Tuning a helical minibinder against DNA gyrase inhibitor 1

The target is DNA gyrase inhibitor 1, a small protein from Enterobacterales. Its site spans helices, strands and loops, with an aromatic patch of Trp22, Tyr51, Trp110 and Phe114, a stretch from Gly53 to Glu57, and a loop around Ile124 and Pro126.

Target sequence: MDYNVQHVDKRHAAGFHLVGPWEQTVPQGFEQLMKWVDEHAVQPLEWVAVYYGNPQETPPEKLEADTVVSVSADFHLPADGEGAITTEIAAGQYAIARVRVSNDDFGMSWQAFFAALLGDGKTIDPARACFEVYLNDGYSDGFWDIDMHIPVQ

Starting binder: SDREADFRIFYLIYFLMMMVGAVQQNGEVSEEELERILDVMEELEEASKGMGDEFHQEVEKVLDRVYEIVEENTDDEEIIEEIREVVERAR

The two are predicted to dock like this:
Amino acid sequence: MDYNVQHVDKRHAAGFHLVGPWEQTVPQGFEQLMKWVDEHAVQPLEWVAVYYGNPQETPPEKLEADTVVSVSADFHLPADGEGAITTEIAAGQYAIARVRVSNDDFGMSWQAFFAALLGDGKTIDPARACFEVYLNDGYSDGFWDIDMHIPVQ
Amino acid sequence: SDREADFRIFYLIYFLMMMVGAVQQNGEVSEEELERILDVMEELEEASKGMGDEFHQEVEKVLDRVYEIVEENTDDEEIIEEIREVVERAR
């Protein structure tokens, strides 16, 4: 799998923090996000899923993720945010791989990316989150082009 | 092999990434960390059994590389032997 290591600037983001099994929460979170963006005329720059959790203590019902859009630094939440939050995606060194996912097999792409990093002797930074940036609307297109981000030291 | 199974693979890989990153950062791994790594590797190996050959080969590569990293960072021969057995089952 081809990837590049580069410095990535901090992203300002807004959307929803999710707790629970990702197979349930992430699709529901993007559905909620799409409605919220439309209802409040939010100006999204990018569509992003951010993944969190302490592997030592995290059963599936405690898994955390954010479904967010990146926004300008001067973005303000609507007065009735409906549970929406603002957050930041940390700046730093990331390995970035662009892939096309055609059969909703995102896990296979992440596995291949992890294997490539380990094979190249890269050191993962466990203090920052992994995230993916969606480059197109897979619901319309029948595939997803994504940039996977793995924090590296 | 459905969307639920794909997300299960993804969070198992996510957990391995974060745990391996911690081992690499610390240069050592506790017994509790090794036991959790073993558990995740066993779940990933089990999940690979019902999948196609290409996926199975990618799991095998990940398990081999994780084993190499953790073996270098512990003296716990008993847990390392259990991890090695998981790797052999994947092959």
């Amino acid at each position: 799998m081809d990837y590049n290591v580069q410095h990535v600037d901090k992203r300002h983001a807004a959307g929803f923090h999710l707790v629970g099994p990702w197979e349930q929460t992430v699709p529901q979170g993007f559905e909620q996000l799409m409605k919220w963006v439309d209802e409040h005329a939010v100006q999204p720059l990018e569509w992003v899923a951010v993944y969190y959790g302490n592997p030592q203590e995290t059963p599936p019902e405690k898994l955390e993720a954010d479904t967010v859009v990146s926004v300008s630094a001067d973005f303000h939440l609507p007065a009735d945010g409906e549970g929406a939050i603002t957050t930041e995606i940390a700046a730093g060194q990331y390995a970035i791989a662009r892939v096309r996912v055609s059969n909703d097999d995102f896990g296979m792409s992440w596995q291949a990316f992890f294997a490539a990093l380990l094979g190249d002797g890269k050191t993962i930074d466990p203090a920052r989150a992994c995230f993916e940036v969606y480059l197109n609307d897979g619901y319309s297109d029948g595939f997803w082009d994504i940039d996977m981000h793995i924090p590296v030291q | 092999s459905d969307r639920e199974a794909d997300f299960r693979i993804f969070y198992l890989i996510y957990f391995l990434m974060m745990m391996v990153g911690a081992v690499q950062q610390n240069g050592e791994v506790s017994e509790e960390e090794l036991e959790r790594i073993l558990d995740v590797m066993e779940e990933l190996e089990e999940a690979s059994k019902g999948m196609g050959d290409e996926f199975h080969q990618e799991v095998e590569k990940v398990l081999d590389r994780v084993y190499e990293i953790v073996e270098e960072n512990t003296d716990d021969e008993e847990i390392i032997e259990e991890i090695r057995e998981v790797v052999e089952r994947a092959r």

The binder has 91 residues and makes most of its contacts through its first helix. Every structure and binding outcome here is computed, with nothing measured. Each variant is built on, and compared with, the best design so far, called the working design.

The first mutation is F7D, in the first helix, where Phe7 rests against the target's Trp22, Glu23 and Val26. It is expected to lower affinity sharply. No reliable complex emerges, probably because aspartate gives up the ring's packing and brings negative charge near Glu23.

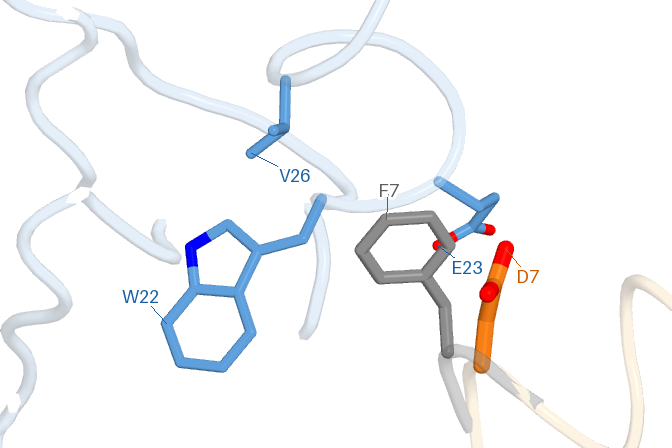
F7D overlaid on the earlier pose by Trp22, Glu23 and Val26, with the old side chain gray, the new one orange and target residues blue. The close-ups each come from a single predicted structure, whose polar contacts are dashed; the description keeps to bonds found in a majority of the models.

Introduced into the binder, M18Y replaces a methionine touching the target's Pro55 and Pro126, and predicted affinity is severely compromised. The binder finds no convincing placement. A rigid ring may not fit where a flexible chain lies between the prolines.

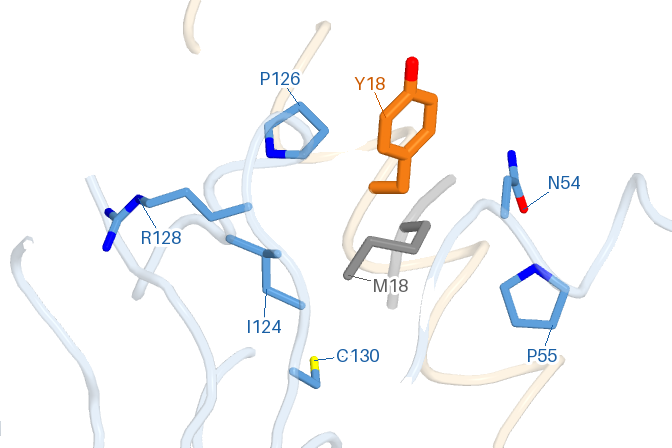
M18Y with the target's Asn54, Pro55 and Pro126.

F10Y adds a hydroxyl to a ring that sits against the target's Trp22, Tyr51 and Trp110. If it is made, the binder is predicted to bind far worse. The pose becomes uncertain, suggesting that this aromatic pocket has no room or partner for the hydroxyl.

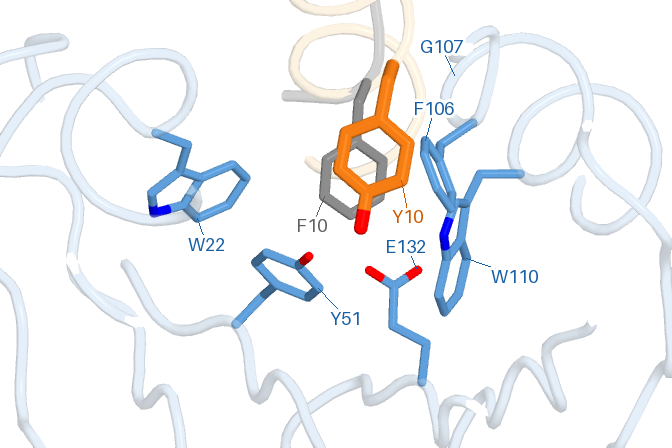
F10Y overlaid on the earlier pose by the target's Trp22, Tyr51 and Trp110.

Carrying F7K, which swaps out the ring beside the target's Trp22, Glu23 and Val26, the binder forms a much weaker modelled interaction, with no dependable pose. Lysine could complement Glu23, yet it fares as aspartate does, so losing the ring probably matters more than charge.

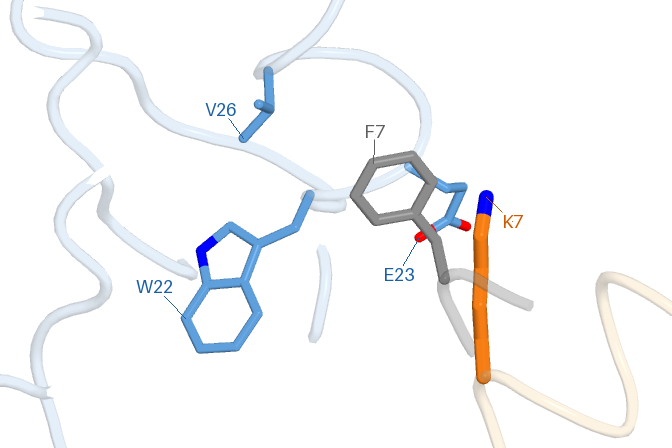
F7K with the target's Trp22, Glu23 and Val26.

F7I changes the same ring, together with L16V at a leucine touching the target's Phe114. The pair is expected to reduce affinity greatly, and the complex is unresolved. Both keep hydrophobic character in a smaller, branched form that may not reach the target, though neither can be blamed alone.

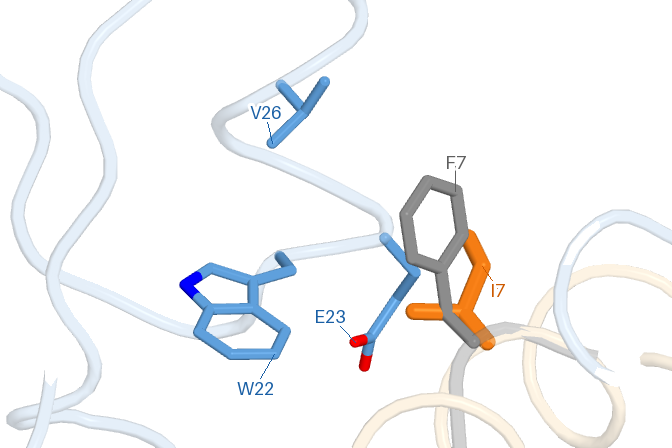
F7I overlaid on the earlier pose by the target's Trp22, Glu23 and Val26.

I13A trims an isoleucine lying against the target's Gln111 and Phe114, while G21P replaces a glycine that only grazes Ile124, Pro126 and Gln153. Predicted affinity is badly compromised, with no credible pose. Lost packing, a proline distorting the helix, or both could explain it.

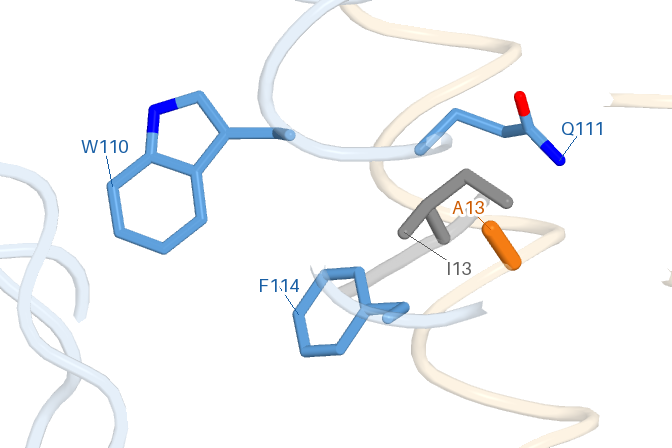
I13A with the target's Trp110, Gln111 and Phe114.

Binder Tyr14 contacts the target's Trp22, Tyr51, Tyr52, Gly53 and Cys130 and hydrogen bonds to the Gly53 backbone. With Y14K, the binder is predicted to bind far worse and has no settled position. Lysine probably cannot replace a broad, flat surface tipped with a polar group.

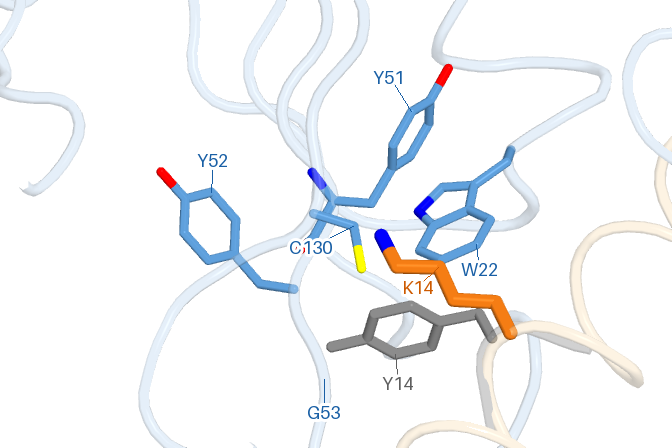
Y14K overlaid on the earlier pose by the target's Trp22, Tyr51, Gly53 and Cys130.

F10W enlarges the ring against the target's Trp22, Tyr51 and Trp110, and M17K charges a position touching Phe114, Ile124 and Ile150. Carrying both, the binder forms a much weaker modelled interaction and cannot be placed reliably. Crowding and a buried charge are both plausible causes.

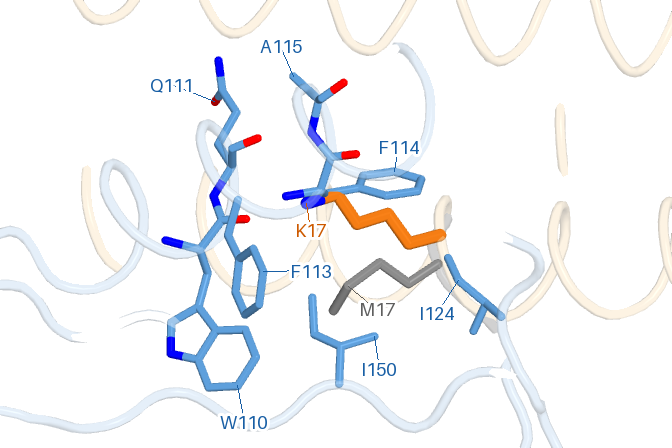
M17K overlaid on the earlier pose by the target's Phe114, Ile124 and Ile150.

D6N alters an aspartate that touches the target's Asp105 and Phe106 and hydrogen bonds to the backbone of Phe106 and Gly107. It comes with Q25R, at a glutamine resting on Pro126. Together they are expected to raise affinity, and this variant becomes the working design. Asn6 hydrogen bonds to the target's Asp105, while Arg25 keeps the Pro126 contact and forms a salt bridge with Asp125. Both changes plausibly suit these acidic neighbors, one removing a negative charge and the other adding a positive one, but their contributions cannot be separated.

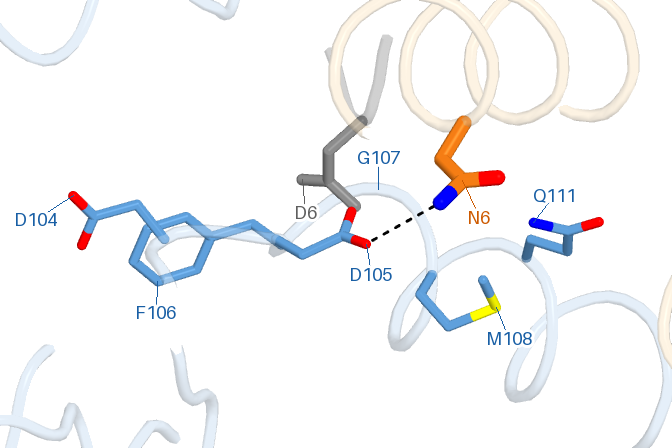
D6N with the target's Asp104, Asp105, Phe106 and Gly107.

Next come F7W and F10M. Phe7 now touches the target's Trp22, Glu23, Phe106 and Gly107, and Phe10 touches Trp22, Tyr51, Gly107, Trp110 and Phe114. The pair gives a severely compromised predicted affinity and no trustworthy complex. Enlarging one ring while removing its neighbor may spoil their fit around Trp22.

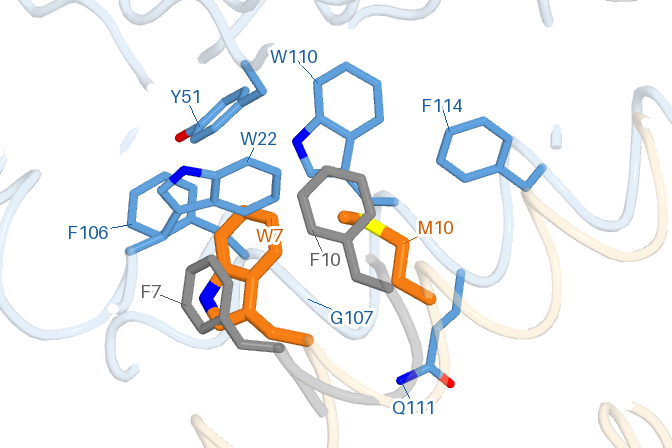
F7W and F10M with the target's Trp22, Tyr51, Phe106 and Trp110.

F15S shrinks a ring lying along the target's Gly53, Asn54, Pro55, Thr58 and Leu63. If it is made, the binder is predicted to bind better, so it joins D6N and Q25R in the working design. Ser15 hydrogen bonds to the target's Asn54 and the Gln56 backbone, and the pose shifts. Binder Arg3 gains a backbone hydrogen bond with target Asn103, while Asn6 loses its bond to Asp105 and binder Asp2 approaches the like-charged Asp104. A small polar residue seems to suit this stretch, perhaps by letting the helix settle differently.

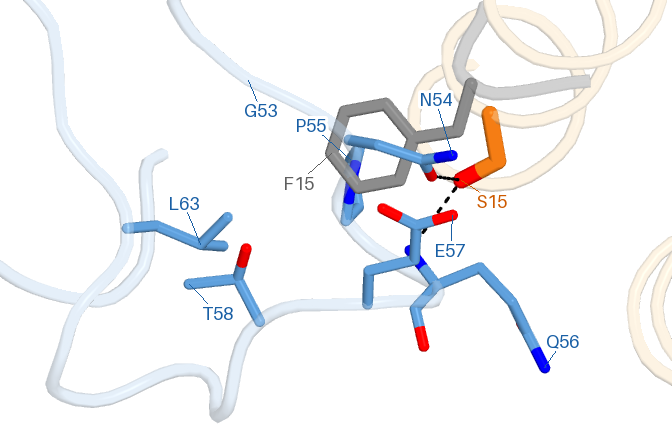
F15S with the target's Asn54, Pro55, Gln56 and Leu63.

Q24F replaces a glutamine touching the target's Thr123, and F55L, in the third helix, replaces a ring against Met108 and Gln111. Carrying both, the binder forms a far weaker modelled interaction, without a clear pose. A ring may be unsuited to the polar loop, or leucine may cover Met108 poorly.

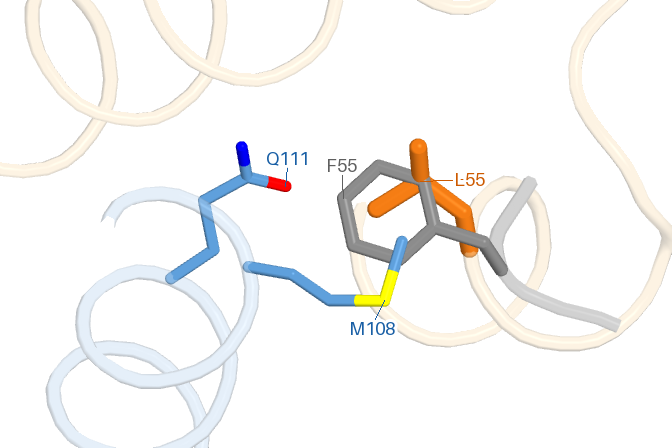
F55L with the target's Met108 and Gln111.

M18Y returns, with Met18 now against the target's Asn54 and Pro126, alongside R65K at an arginine touching Leu118. The pair is expected to lower affinity steeply, and the placement is unreliable. Tyr18 alone did as much earlier, so this says little about Lys65.

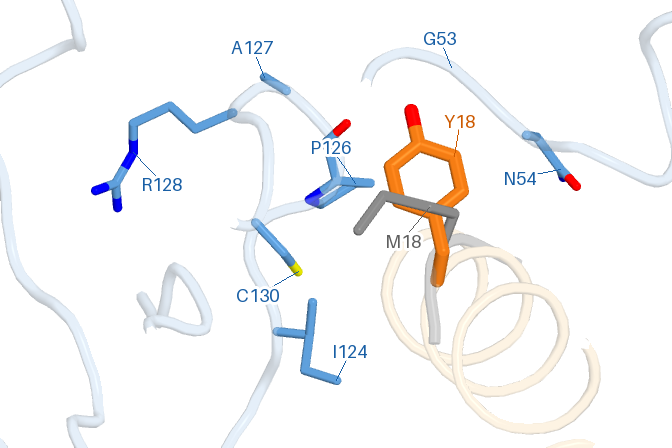
M18Y overlaid on the earlier pose by the target's Asn54, Ile124 and Pro126.

Introduced alone, F10M replaces the ring now touching the target's Trp22, Tyr51, Phe106 and Trp110, and predicted affinity is greatly compromised. A pose survives, but Met10 keeps only Trp110. Taken with the tyrosine result, this suggests that the pocket needs the shape and nonpolar edge of phenylalanine.

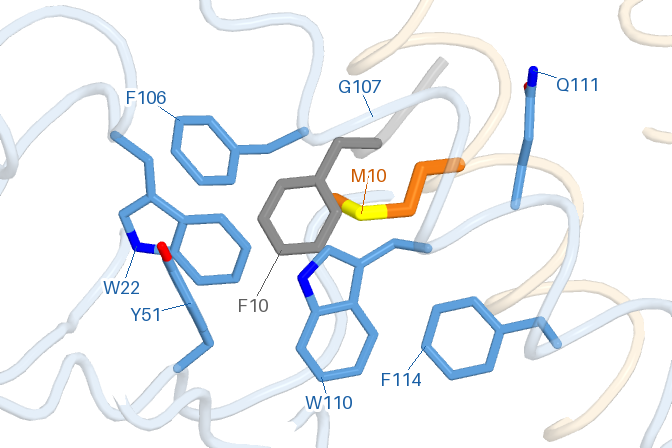
F10M with the target's Trp22, Tyr51, Phe106 and Trp110.

M17L changes a methionine reaching the target's Trp110, Phe114, Ile124 and Ile150, and F55M changes the ring on Met108 and Gln111. With both, the binder is predicted to bind far worse. Met55 retains both partners, while Leu17 keeps Phe114 and Ile124, gains Leu118, and loses Trp110 and Ile150. Leucine's shorter reach is a likely cause, though it is not isolated.

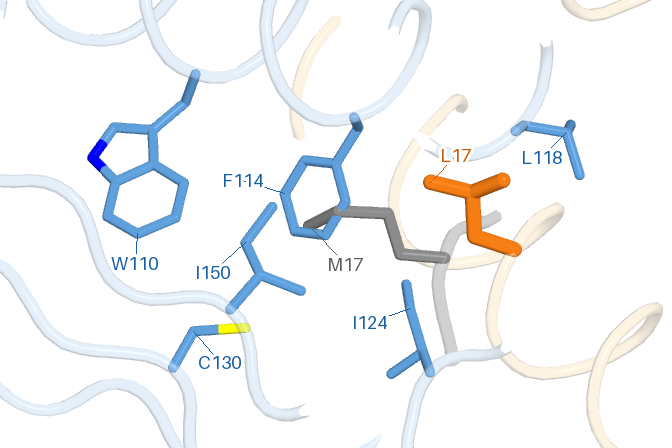
M17L with the target's Trp110, Phe114, Leu118, Ile124 and Ile150.

Tyr14 now lies against the target's Trp22, Tyr51, Pro55 and Cys130, hydrogen bonding to the backbone of Tyr51 and Cys130. Carrying Y14R, the binder forms a weaker modelled interaction than the working design. Arg14 loses Tyr51, keeps the other packing partners and bonds to the Gly53 backbone instead. Its flat end may mimic tyrosine better than lysine does, although lysine was tried in an earlier design.

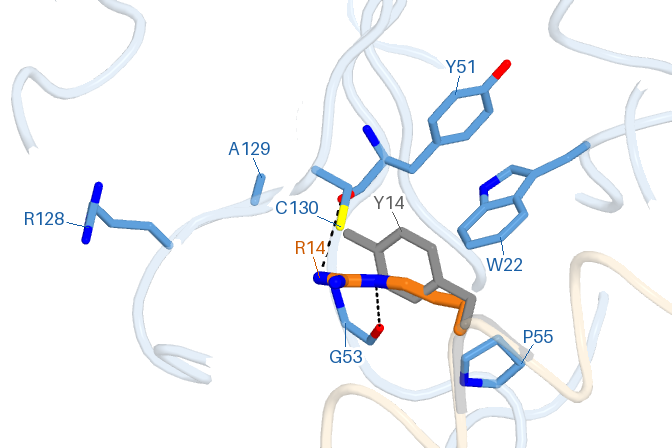
Y14R with the target's Trp22, Tyr51, Gly53, Pro55 and Cys130.

G21S adds a side chain where glycine just brushes the target's Ile124, Pro126 and Gln153. It is expected to lower affinity substantially. Ser21 only skims Thr123 and Ile124, and binder Arg3 loses a distant hydrogen bond to the target's Glu23 backbone. The local contacts do not explain the drop, though the helix may need clearance here.

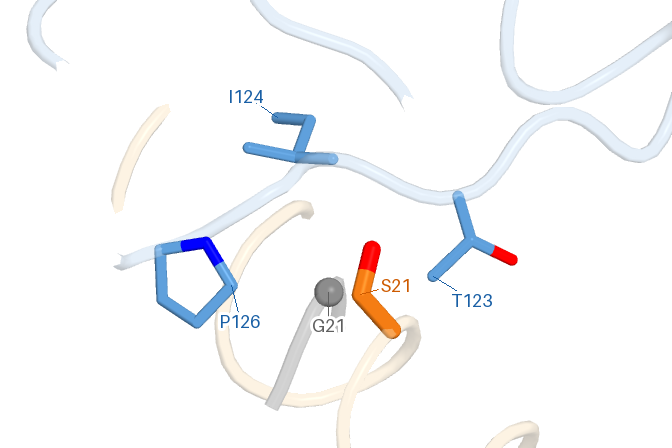
G21S with the target's Thr123, Ile124 and Pro126.

M17L and M18Y replace neighboring methionines, the first touching the target's Trp110, Phe114, Ile124 and Ile150, the second Asn54 and Pro126. Predicted affinity is severely compromised, and no dependable complex forms. Tyr18 could account for this by itself, leaving the cost of Leu17 uncertain.

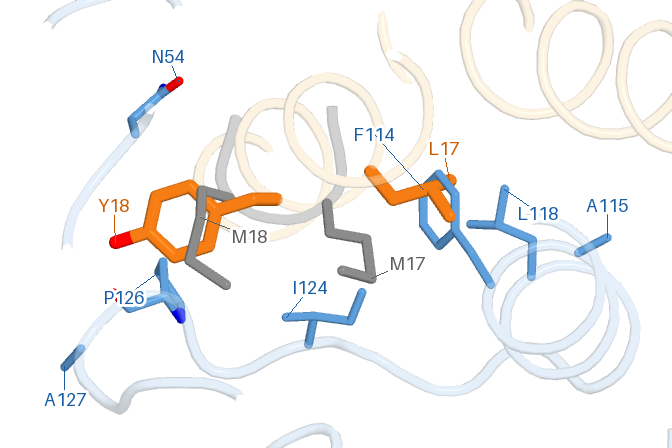
M17L and M18Y overlaid on the earlier pose by the target's Asn54, Phe114, Ile124 and Pro126.

The best design overall carries D6N, F15S and Q25R. It is predicted to bind far better than the starting binder, and its interface is modelled with confidence.

Final binder: SDREANFRIFYLIYSLMMMVGAVQRNGEVSEEELERILDVMEELEEASKGMGDEFHQEVEKVLDRVYEIVEENTDDEEIIEEIREVVERAR

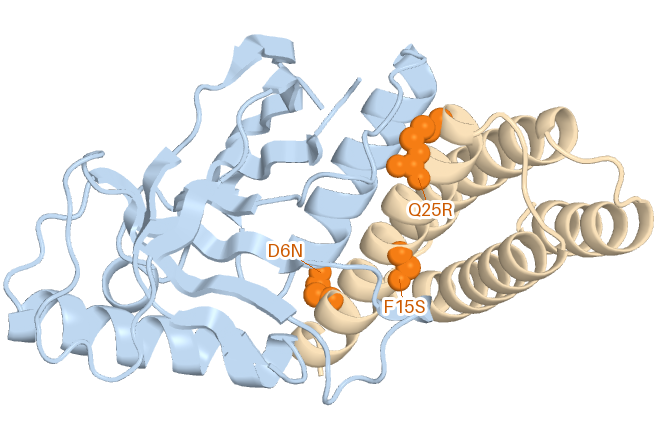
The final complex, with the target pale blue, the binder pale orange and the mutated side chains as orange spheres.

For this target, the predictions favor a helix presenting Phe7, Phe10 and Tyr14 to the aromatic patch around the target's Trp22, followed by flexible, nonpolar side chains at 17 and 18. Met18 fits by the target's Pro126 and Met17 reaches Trp110 and Ile150, though position 17 was only changed alongside others. Binder Ile13 and the third helix add packing around the target's Gln111 and Phe114.

Around that core, the predictions favor small, polar Ser15 by the target's Asn54, and Asn6 and Arg25 as a pair. In the final model, Asn6 hydrogen bonds to the target backbone around Asn103 to Met108, while Arg25 rests on Pro126 without its earlier salt bridge. They argue against charge at binder positions 7 and 14, tyrosine or methionine at 10, tyrosine at 18, and even a side chain as small as serine in place of Gly21.